# Nanobody replacements against a PD-(D/E)XK endonuclease-like protein

The target was a PD-(D/E)XK endonuclease-like domain-containing protein, and the sequence used may represent one domain of it. The binding site combined a β-strand, the end of a neighbouring helix and the surrounding loops.

Target sequence: MKRIVLSPSSLSLFLECPRCFWLQVVKGVRRPASVFPSLPSGMDKILKEHFDRHRRENTHPEELHNLKGRLFQDIERLKVWRNPSRGLRFEDPETGIILMGAIDDLFITEDGLYAPIDFKTRGFPVKENTANSSQNQMDIYTFLLEKNGLNPARFAILLYYHPIMVNSFCNVEFHAETVKIPTNPKNAESVFYKAIEVIRGEIPERSKNCEFCNWSLKTSIERLEI

Starting nanobody: QVQLQESGGGLVQAGGSLRLSCAASGNVPIINVMGWYRQAPGKERELVASIGDSDRTYYADSVKGRFTISRDNAKNTVYLQMNSLKPEDTAVYYCAASSHVSAGFFGMLRGGMSYWGQGTQVTVSS

In silico complex, binder last:
Amino acid sequence: MKRIVLSPSSLSLFLECPRCFWLQVVKGVRRPASVFPSLPSGMDKILKEHFDRHRRENTHPEELHNLKGRLFQDIERLKVWRNPSRGLRFEDPETGIILMGAIDDLFITEDGLYAPIDFKTRGFPVKENTANSSQNQMDIYTFLLEKNGLNPARFAILLYYHPIMVNSFCNVEFHAETVKIPTNPKNAESVFYKAIEVIRGEIPERSKNCEFCNWSLKTSIERLEI
Amino acid sequence: QVQLQESGGGLVQAGGSLRLSCAASGNVPIINVMGWYRQAPGKERELVASIGDSDRTYYADSVKGRFTISRDNAKNTVYLQMNSLKPEDTAVYYCAASSHVSAGFFGMLRGGMSYWGQGTQVTVSS
Repeated sequence: MKRIVLSPSSLSLFLECPRCFWLQVVKGVRRPASVFPSLPSGMDKILKEHFDRHRRENTHPEELHNLKGRLFQDIERLKVWRNPSRGLRFEDPETGIILMGAIDDLFITEDGLYAPIDFKTRGFPVKENTANSSQNQMDIYTFLLEKNGLNPARFAILLYYHPIMVNSFCNVEFHAETVKIPTNPKNAESVFYKAIEVIRGEIPERSKNCEFCNWSLKTSIERLEI
Repeated sequence: QVQLQESGGGLVQAGGSLRLSCAASGNVPIINVMGWYRQAPGKERELVASIGDSDRTYYADSVKGRFTISRDNAKNTVYLQMNSLKPEDTAVYYCAASSHVSAGFFGMLRGGMSYWGQGTQVTVSS
């Protein structure tokens, strides 16, 4: 079996449907690919440049002016951690299975604790529970920081950007919302090791609400009737 | 989960002073901003003052120069020093906190505050 590398997205798949996760990781059978939205990727690129400019100028982006602390300054290490092929890593010594995550940026509190920064592009303003969909991802980043020797803060920073108007120069104005959420690296560790147990076992039963497993079953039935 | 407990309200003569306190407990590290709102009878609740983790502050125009918001990070407590009180300041004062802050609009919180205290009555007699 080739080296297995897990990510926030593969652990999210595990939580959604252990069967689809097992098929992907153990057998290489993937769900159909979805269309990759280009706007969030384009926003991530220019937001990284925006934060890197502030880093070079030794200034604070407005998004962070309400927070006490500073941006992580070592751009060469940050470039490694931003790389999806390298990222922050942890290898389980018993199985050799790796958990890897690429962060957008990193904040340091006055007490020297590390909080991940993640850029999120939305069509609409943040609601009170919007950040819940990012909880597992931020727990994973915090776990990975800890495993790479960076003492984690008890929170992560989500920066939500959404459009608010088009001005008379045809520029689209975006507004930013800065959200702190609690993080729990023990949750990420638990999910990671539960995923390992599934990889090492037999094909799991499907989740009742997995649309992909339900579609696959439905198409199998139709094939037998033809 | 954050719990907020106000204290320091009461009755005071016009021109007098009061100091409100709000102690935060629970998951305090996720608090991005704390502040004070007030609601007078028959009126809508309004933002009075707020303070961020960086000690950046906001004040409503009606209280600017008379009220001072501050925090004690060691006690996770936010204070509202209210000086030169007027009968118009009579209201229930609520401590509030949020994990959300809009960039550039420090006193405006999209979706409102996430956590609220029970409120404390401030009455200013003429």

Residues are numbered sequentially along each chain, without an antibody numbering scheme. All structures and binding effects described here were inferred by computation, not observed in experiments.

In the starting model, the binder's CDR3 formed backbone hydrogen bonds with target strand residues A176, T178 and K180. CDR2 met the target's helix end and loop from E62 to K68, while CDR1 reached target N66, R154 and the stretch from T178 to P182. Each mutant was made from, and compared with, the best design up to that point, called the current lead.

## G52K

Replacing CDR2 G52 with lysine made the modelled interaction much weaker, and the starting design was kept. The glycine had only grazed target N66, and the mutant could not be placed reliably on the target. A long, charged side chain probably did not fit so close to this target loop.

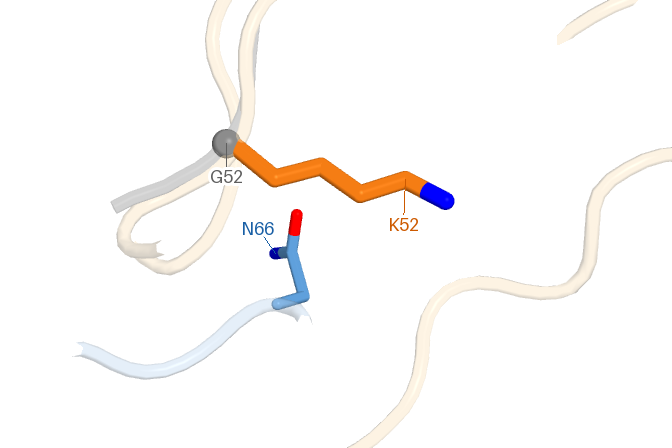
G52K is overlaid on the earlier design's pose beside target N66, with the old residue in gray, the new side chain in orange and the target in blue. Dashes in these pictures mark polar contacts in a single prediction; a bond that most other predictions lack is treated as absent in the text.

## D53E and S99N

With D53E in CDR2 and S99N in CDR3, the modelled interaction got stronger, and this mutant became the current lead. Binder E53 kept the backbone hydrogen bond to target N66. One carbon longer than aspartate, it also lay against target L67 and K68, hydrogen-bonded to the K68 backbone and formed a salt bridge with K180. Binder N99 retained its backbone pairing with target K180 and added a side-chain bond to that backbone. These gains apparently outweighed lost contacts at binder P29, N32 and F106, although neither replacement was tested alone.

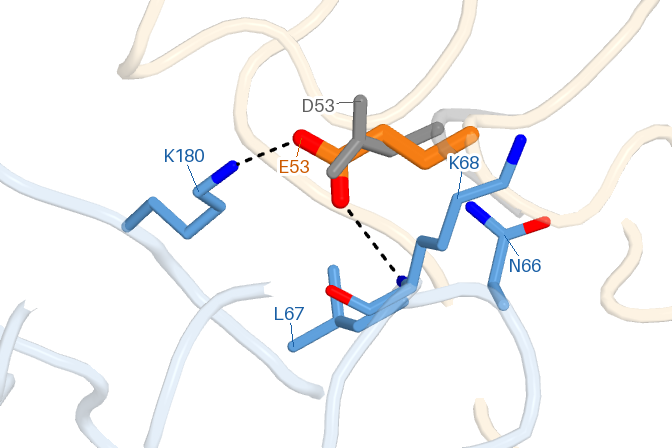
D53E is shown with target N66, L67, K68 and K180.

## H100I and S102R

The CDR3 pair H100I and S102R strengthened the modelled interaction and was carried forward. In the current lead, binder H100 had hydrogen-bonded to target E177 and touched V179. Isoleucine instead rested against target V126 and V179, a natural match of nonpolar groups. Binder S102 had scarcely reached the target strand, whereas arginine lay along target H175 and E177 and made a salt bridge with the latter. The hydrogen bond from binder N32 to target N66 also returned. Either replacement, or both, could explain the gain.

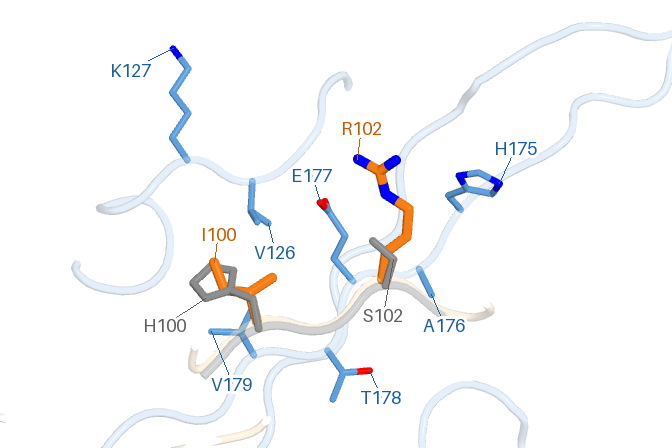
H100I and S102R are shown with target V126, K127 and H175 through V179.

## S54R and D55H

Introducing S54R and D55H into CDR2 left the modelled interaction far weaker, so neither was kept. Binder S54 had hydrogen-bonded to the backbone of target H65 and N66, and binder D55 had formed a salt bridge with target K68. No dependable arrangement emerged for the mutant. Crowding by arginine and loss of the acid facing K68 were both plausible causes.

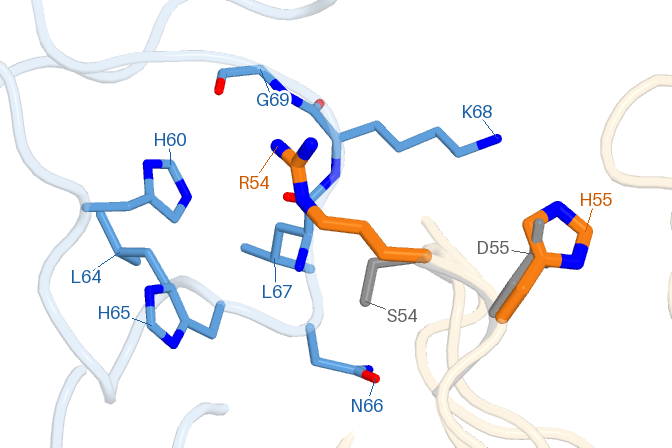
S54R and D55H are overlaid on the earlier design's pose, with target H60 and L64 through G69.

## V101I and F106Y

The mutant carrying V101I and F106Y in CDR3 had a weaker modelled interaction and was set aside. Binder I101 preserved valine's backbone pairing with target T178. Binder Y106 leaned on target N66 and hydrogen-bonded to its backbone, where phenylalanine had hardly made contact. Hydrogen bonds were also gained elsewhere, but the binder's framework R71 came near the similarly charged target K68. That repulsion may have contributed, though the contacts did not clearly explain the decline.

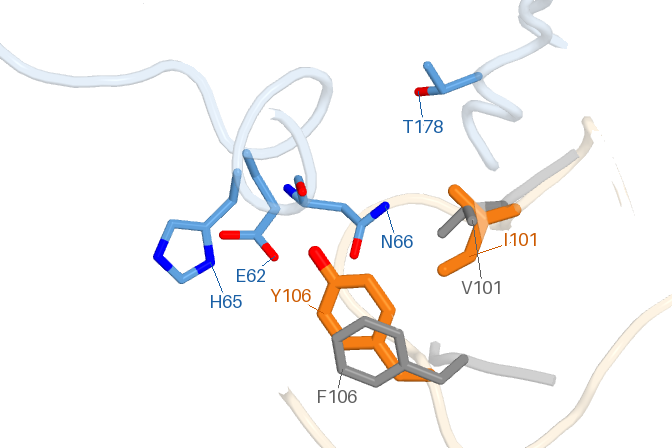
V101I and F106Y appear with target E62, H65, N66 and T178.

## I30Y and I31L

After I30Y and I31L in CDR1, the modelled interaction became much weaker, and the current lead stood. Binder I30 had nestled against target I181 and P182, while binder I31 had bonded to target K180 through its backbone. The mutant's position on the target was uncertain. Tyrosine may have been too bulky for the nonpolar patch, or leucine may have shifted the loop.

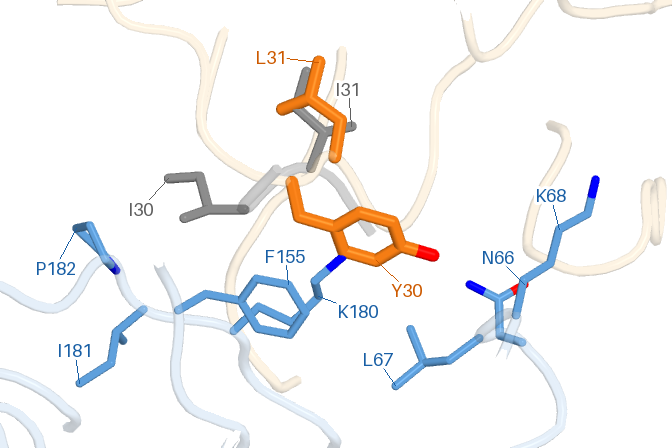
I30Y and I31L are overlaid on the earlier design's pose, with target N66 through K68, F155 and K180 through P182.

## N27S, I31W, N99M and F106V

Combining N27S and I31W in CDR1 with N99M and F106V in CDR3 greatly weakened the modelled interaction, and all were discarded. Binder N27 and F106 had been marginal to the interface, but binder I31 and N99 had both hydrogen-bonded to target K180. Methionine lacks asparagine's side-chain donor, and tryptophan needs much more room than isoleucine. Disruption around K180 was therefore plausible, but there was no trustworthy model of the complex to confirm it.

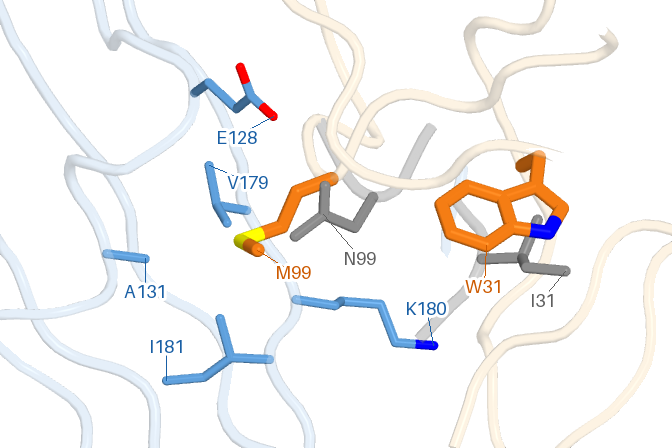
N99M and I31W are shown with target E128, A131 and V179 through I181.

## R110E

The CDR3 charge reversal R110E made the modelled interaction far weaker and was not retained. In the current lead, the arginine had rested on target P125, and in the starting design it had formed a salt bridge with target E177. The mutant had no reliable placement. A glutamate here may have been repelled by E177.

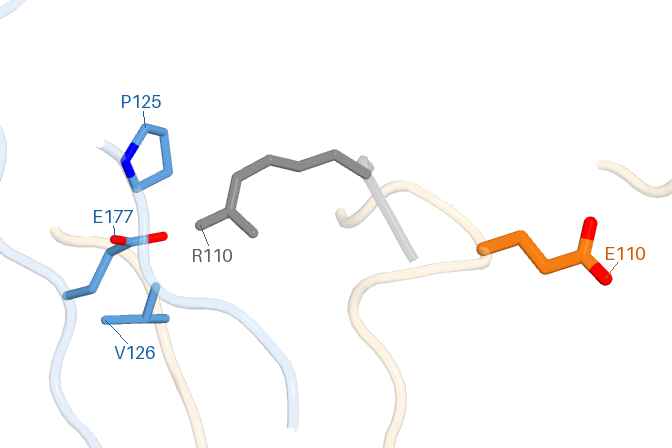
R110E is overlaid on the earlier design's pose near target P125, V126 and E177.

## I100L

With I100L alone in CDR3, the modelled interaction weakened sharply, so isoleucine stayed. It had contacted target V126 and V179, whereas the leucine mutant yielded no well-defined complex. The two residues share their size and nonpolar character but branch differently, which suggested sensitivity to shape. The contacts did not explain why the effect was so large.

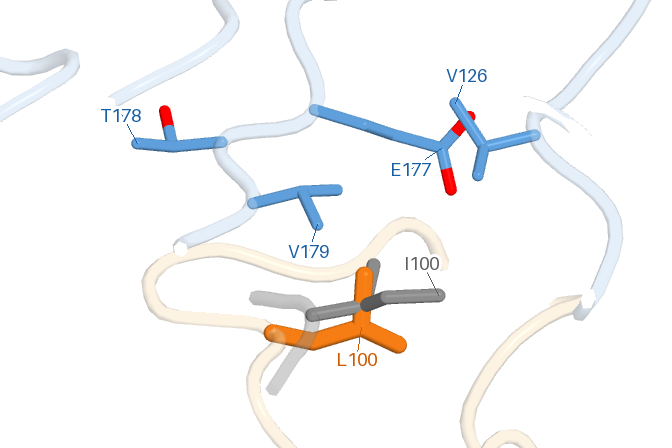
I100L is shown with target V126, E177, T178 and V179.

## P29D, F105S, F106P and G112R

P29D in CDR1, together with F105S, F106P and G112R in CDR3, gave a stronger modelled interaction, and all four entered the current lead. Binder D29 kept the backbone bond to target K180 and added a salt bridge with target R154. Binder S105 and P106 made no persistent target contact, binder R112 just brushed target E128, and binder A103 gained contact with target E63. The new charge pair was the most visible explanation, but a change in CDR3 shape could also have contributed.

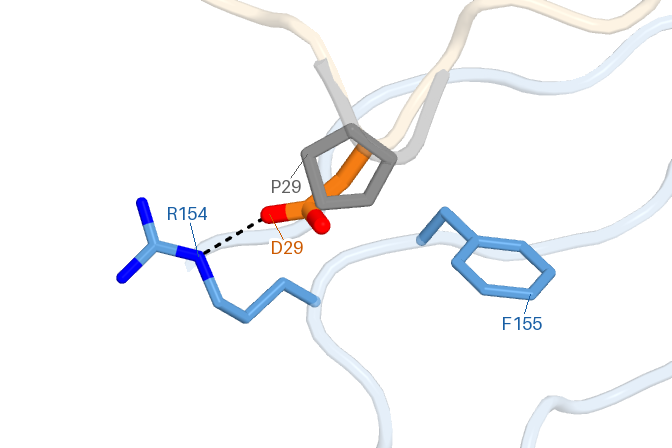
P29D is shown beside target R154 and F155.

## I31Y and R56V

Pairing I31Y in CDR1 with R56V in CDR2 weakened the modelled interaction, and the pair was dropped. Binder position 31 lost its backbone bond to target K180. Binder R56 had formed a salt bridge with target E62 and had both touched and hydrogen-bonded to target H65, while the short valine held on to neither. Nearby hydrogen bonds to target H65 and N66 were also lost or rearranged. Since both positions gave up contacts, the cost could not be assigned to one.

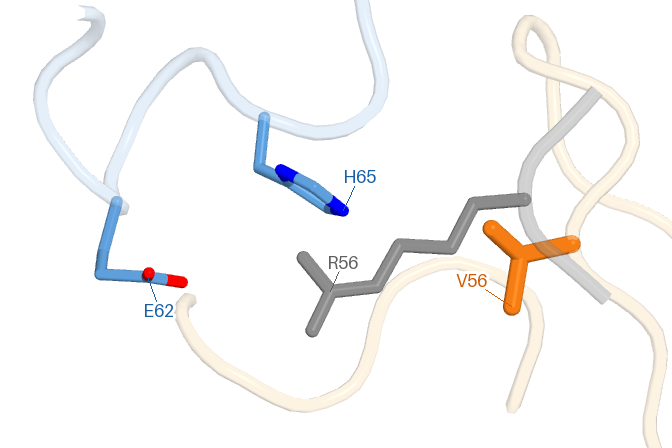
R56V appears with target E62 and H65.

## D29S, R56E, I100M and V101I

Across the three CDRs, D29S, R56E, I100M and V101I left the modelled interaction about the same, and the current lead was retained. Binder S29 lost the salt bridge to target R154, and binder E56 lost the one to target E62 while only skimming H65. Binder M100 kept contact with target V179 and extended to E128, and binder I101 behaved much like valine. Gains and losses may have cancelled, or these salt bridges may have been worth less than they appeared.

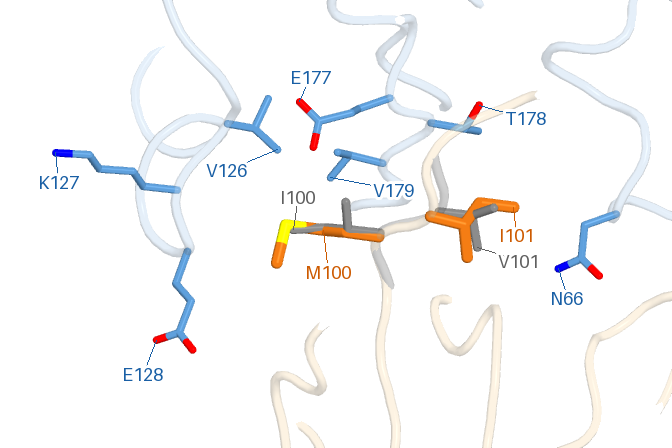
I100M and V101I are shown with target N66, V126 through E128 and E177 through V179.

## N32I and G52A

When N32I in CDR1 was combined with G52A in CDR2, the modelled interaction grew stronger, and both were adopted. Binder N32 had hydrogen-bonded to target N66 and T178. Isoleucine exchanged those bonds for close contact with target N66, L67 and T178, while still touching K180. Binder A52 settled against target N66, suggesting that a methyl group fitted where lysine had not. Better filling of this space probably outweighed the lost bonds, including that from binder I31 to target K180, but each replacement's share was unknown.

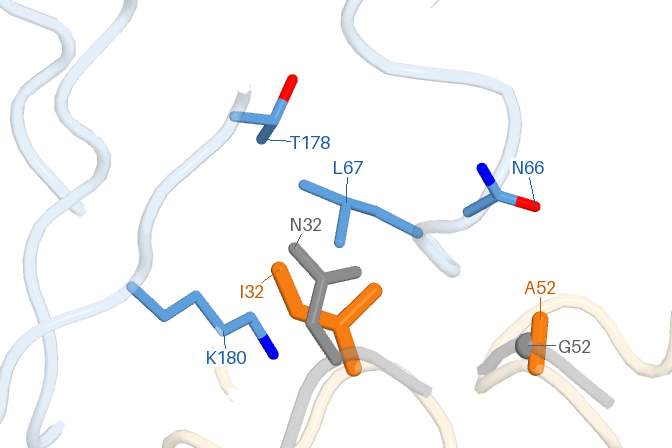
N32I and G52A are shown with target N66, L67, T178 and K180.

## R102Q and L109M

The CDR3 replacements R102Q and L109M made no appreciable difference to the modelled interaction and were not carried forward. By this stage, binder R102 lay against target H175 without its earlier salt bridge. Glutamine preserved that contact and added a hydrogen bond to H175, so positive charge seemed dispensable here. Neither residue at binder position 109 engaged the target consistently.

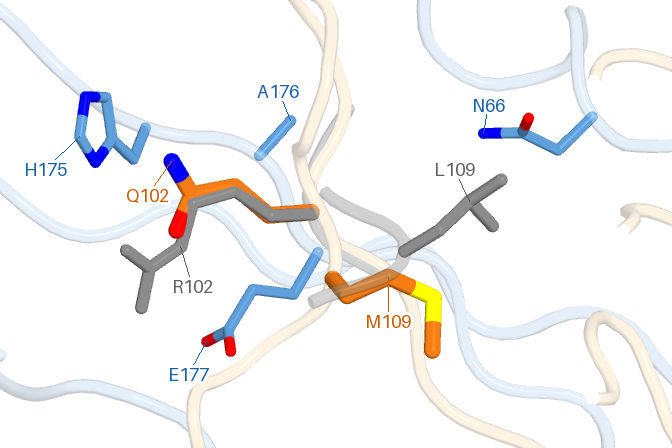
R102Q and L109M appear with target N66 and H175 through E177.

## R56F

On its own, R56F in CDR2 strengthened the modelled interaction, making this mutant the current lead. The arginine had by then been hydrogen-bonded to target N66 and was no longer paired with E62. Phenylalanine lay against target H65, where its broad ring probably offered a better surface than valine or glutamate had. Binder S54 and G107 also gained hydrogen bonds to target N66, and binder M113 met target K127, so some of the benefit may have been indirect.

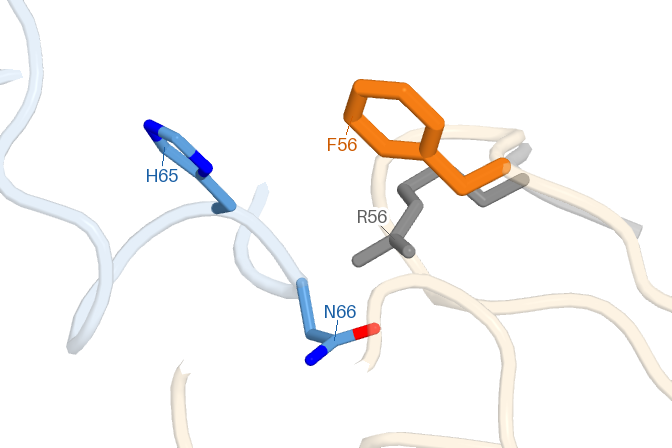
R56F is shown with target H65 and N66.

## D29Q and I30F

D29Q and I30F in CDR1 produced a weaker modelled interaction and were rejected. Neutral binder Q29 kept the backbone bond to target K180 but lost the salt bridge with R154. Binder F30 still touched target K180 and P182 but lacked isoleucine's contact with I181. Either loss could have mattered.

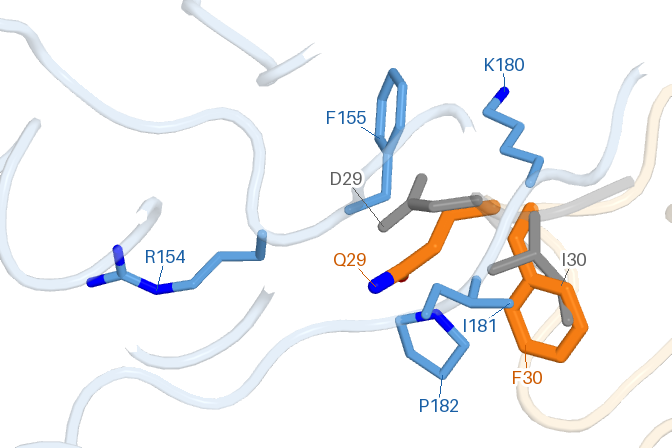
I30F and D29Q are shown with target R154, F155 and K180 through P182.

## The resulting design

The R56F mutant was the best overall, with a confidently predicted interface and a modelled interaction far stronger than at the start. It carried P29D, N32I, G52A, D53E, R56F, S99N, H100I, S102R, F105S, F106P and G112R.

Final nanobody: QVQLQESGGGLVQAGGSLRLSCAASGNVDIIIVMGWYRQAPGKERELVASIAESDFTYYADSVKGRFTISRDNAKNTVYLQMNSLKPEDTAVYYCAASNIVRAGSPGMLRGRMSYWGQGTQVTVSS

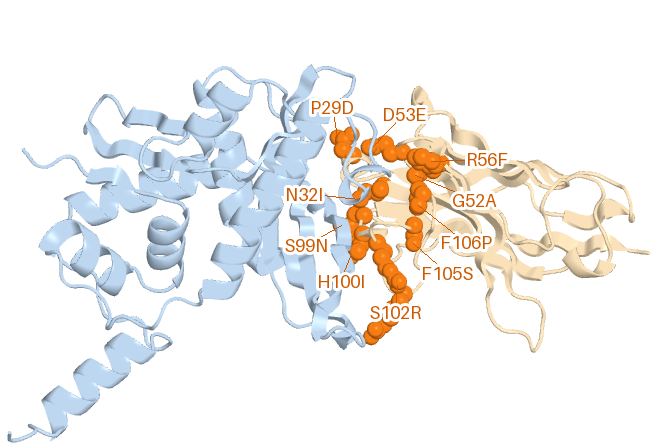
The whole final complex shows the target in pale blue and the binder in pale orange, with side chains that differ from the start as orange spheres.

## What the predictions favoured

The predictions favoured a binder whose CDR3 backbone at positions 99, 101 and 103 paired with target K180, T178 and A176, while positions 53 and 54 bonded to the backbone of target N66. Around this core, they favoured isoleucine at binder 30 against target I181 and P182, at 32 between target L67 and T178, and at 100 against target V126 and V179. Small residues suited binder 52 and 54, asparagine suited 99, and phenylalanine at 56 suited target H65.

The preferred charges complemented the target: binder D29, E53 and D55 faced target R154, K180 and K68, respectively, and binder R110 faced target E177. Most of these preferences came from combined replacements, and only R56F was an isolated gain.

The clearest binder replacements to avoid were lysine at 52, glutamate at 110 and leucine at 100. Mutants with aromatic residues at 30 or 31, or with S54R and D55H together, were also predicted to bind more weakly.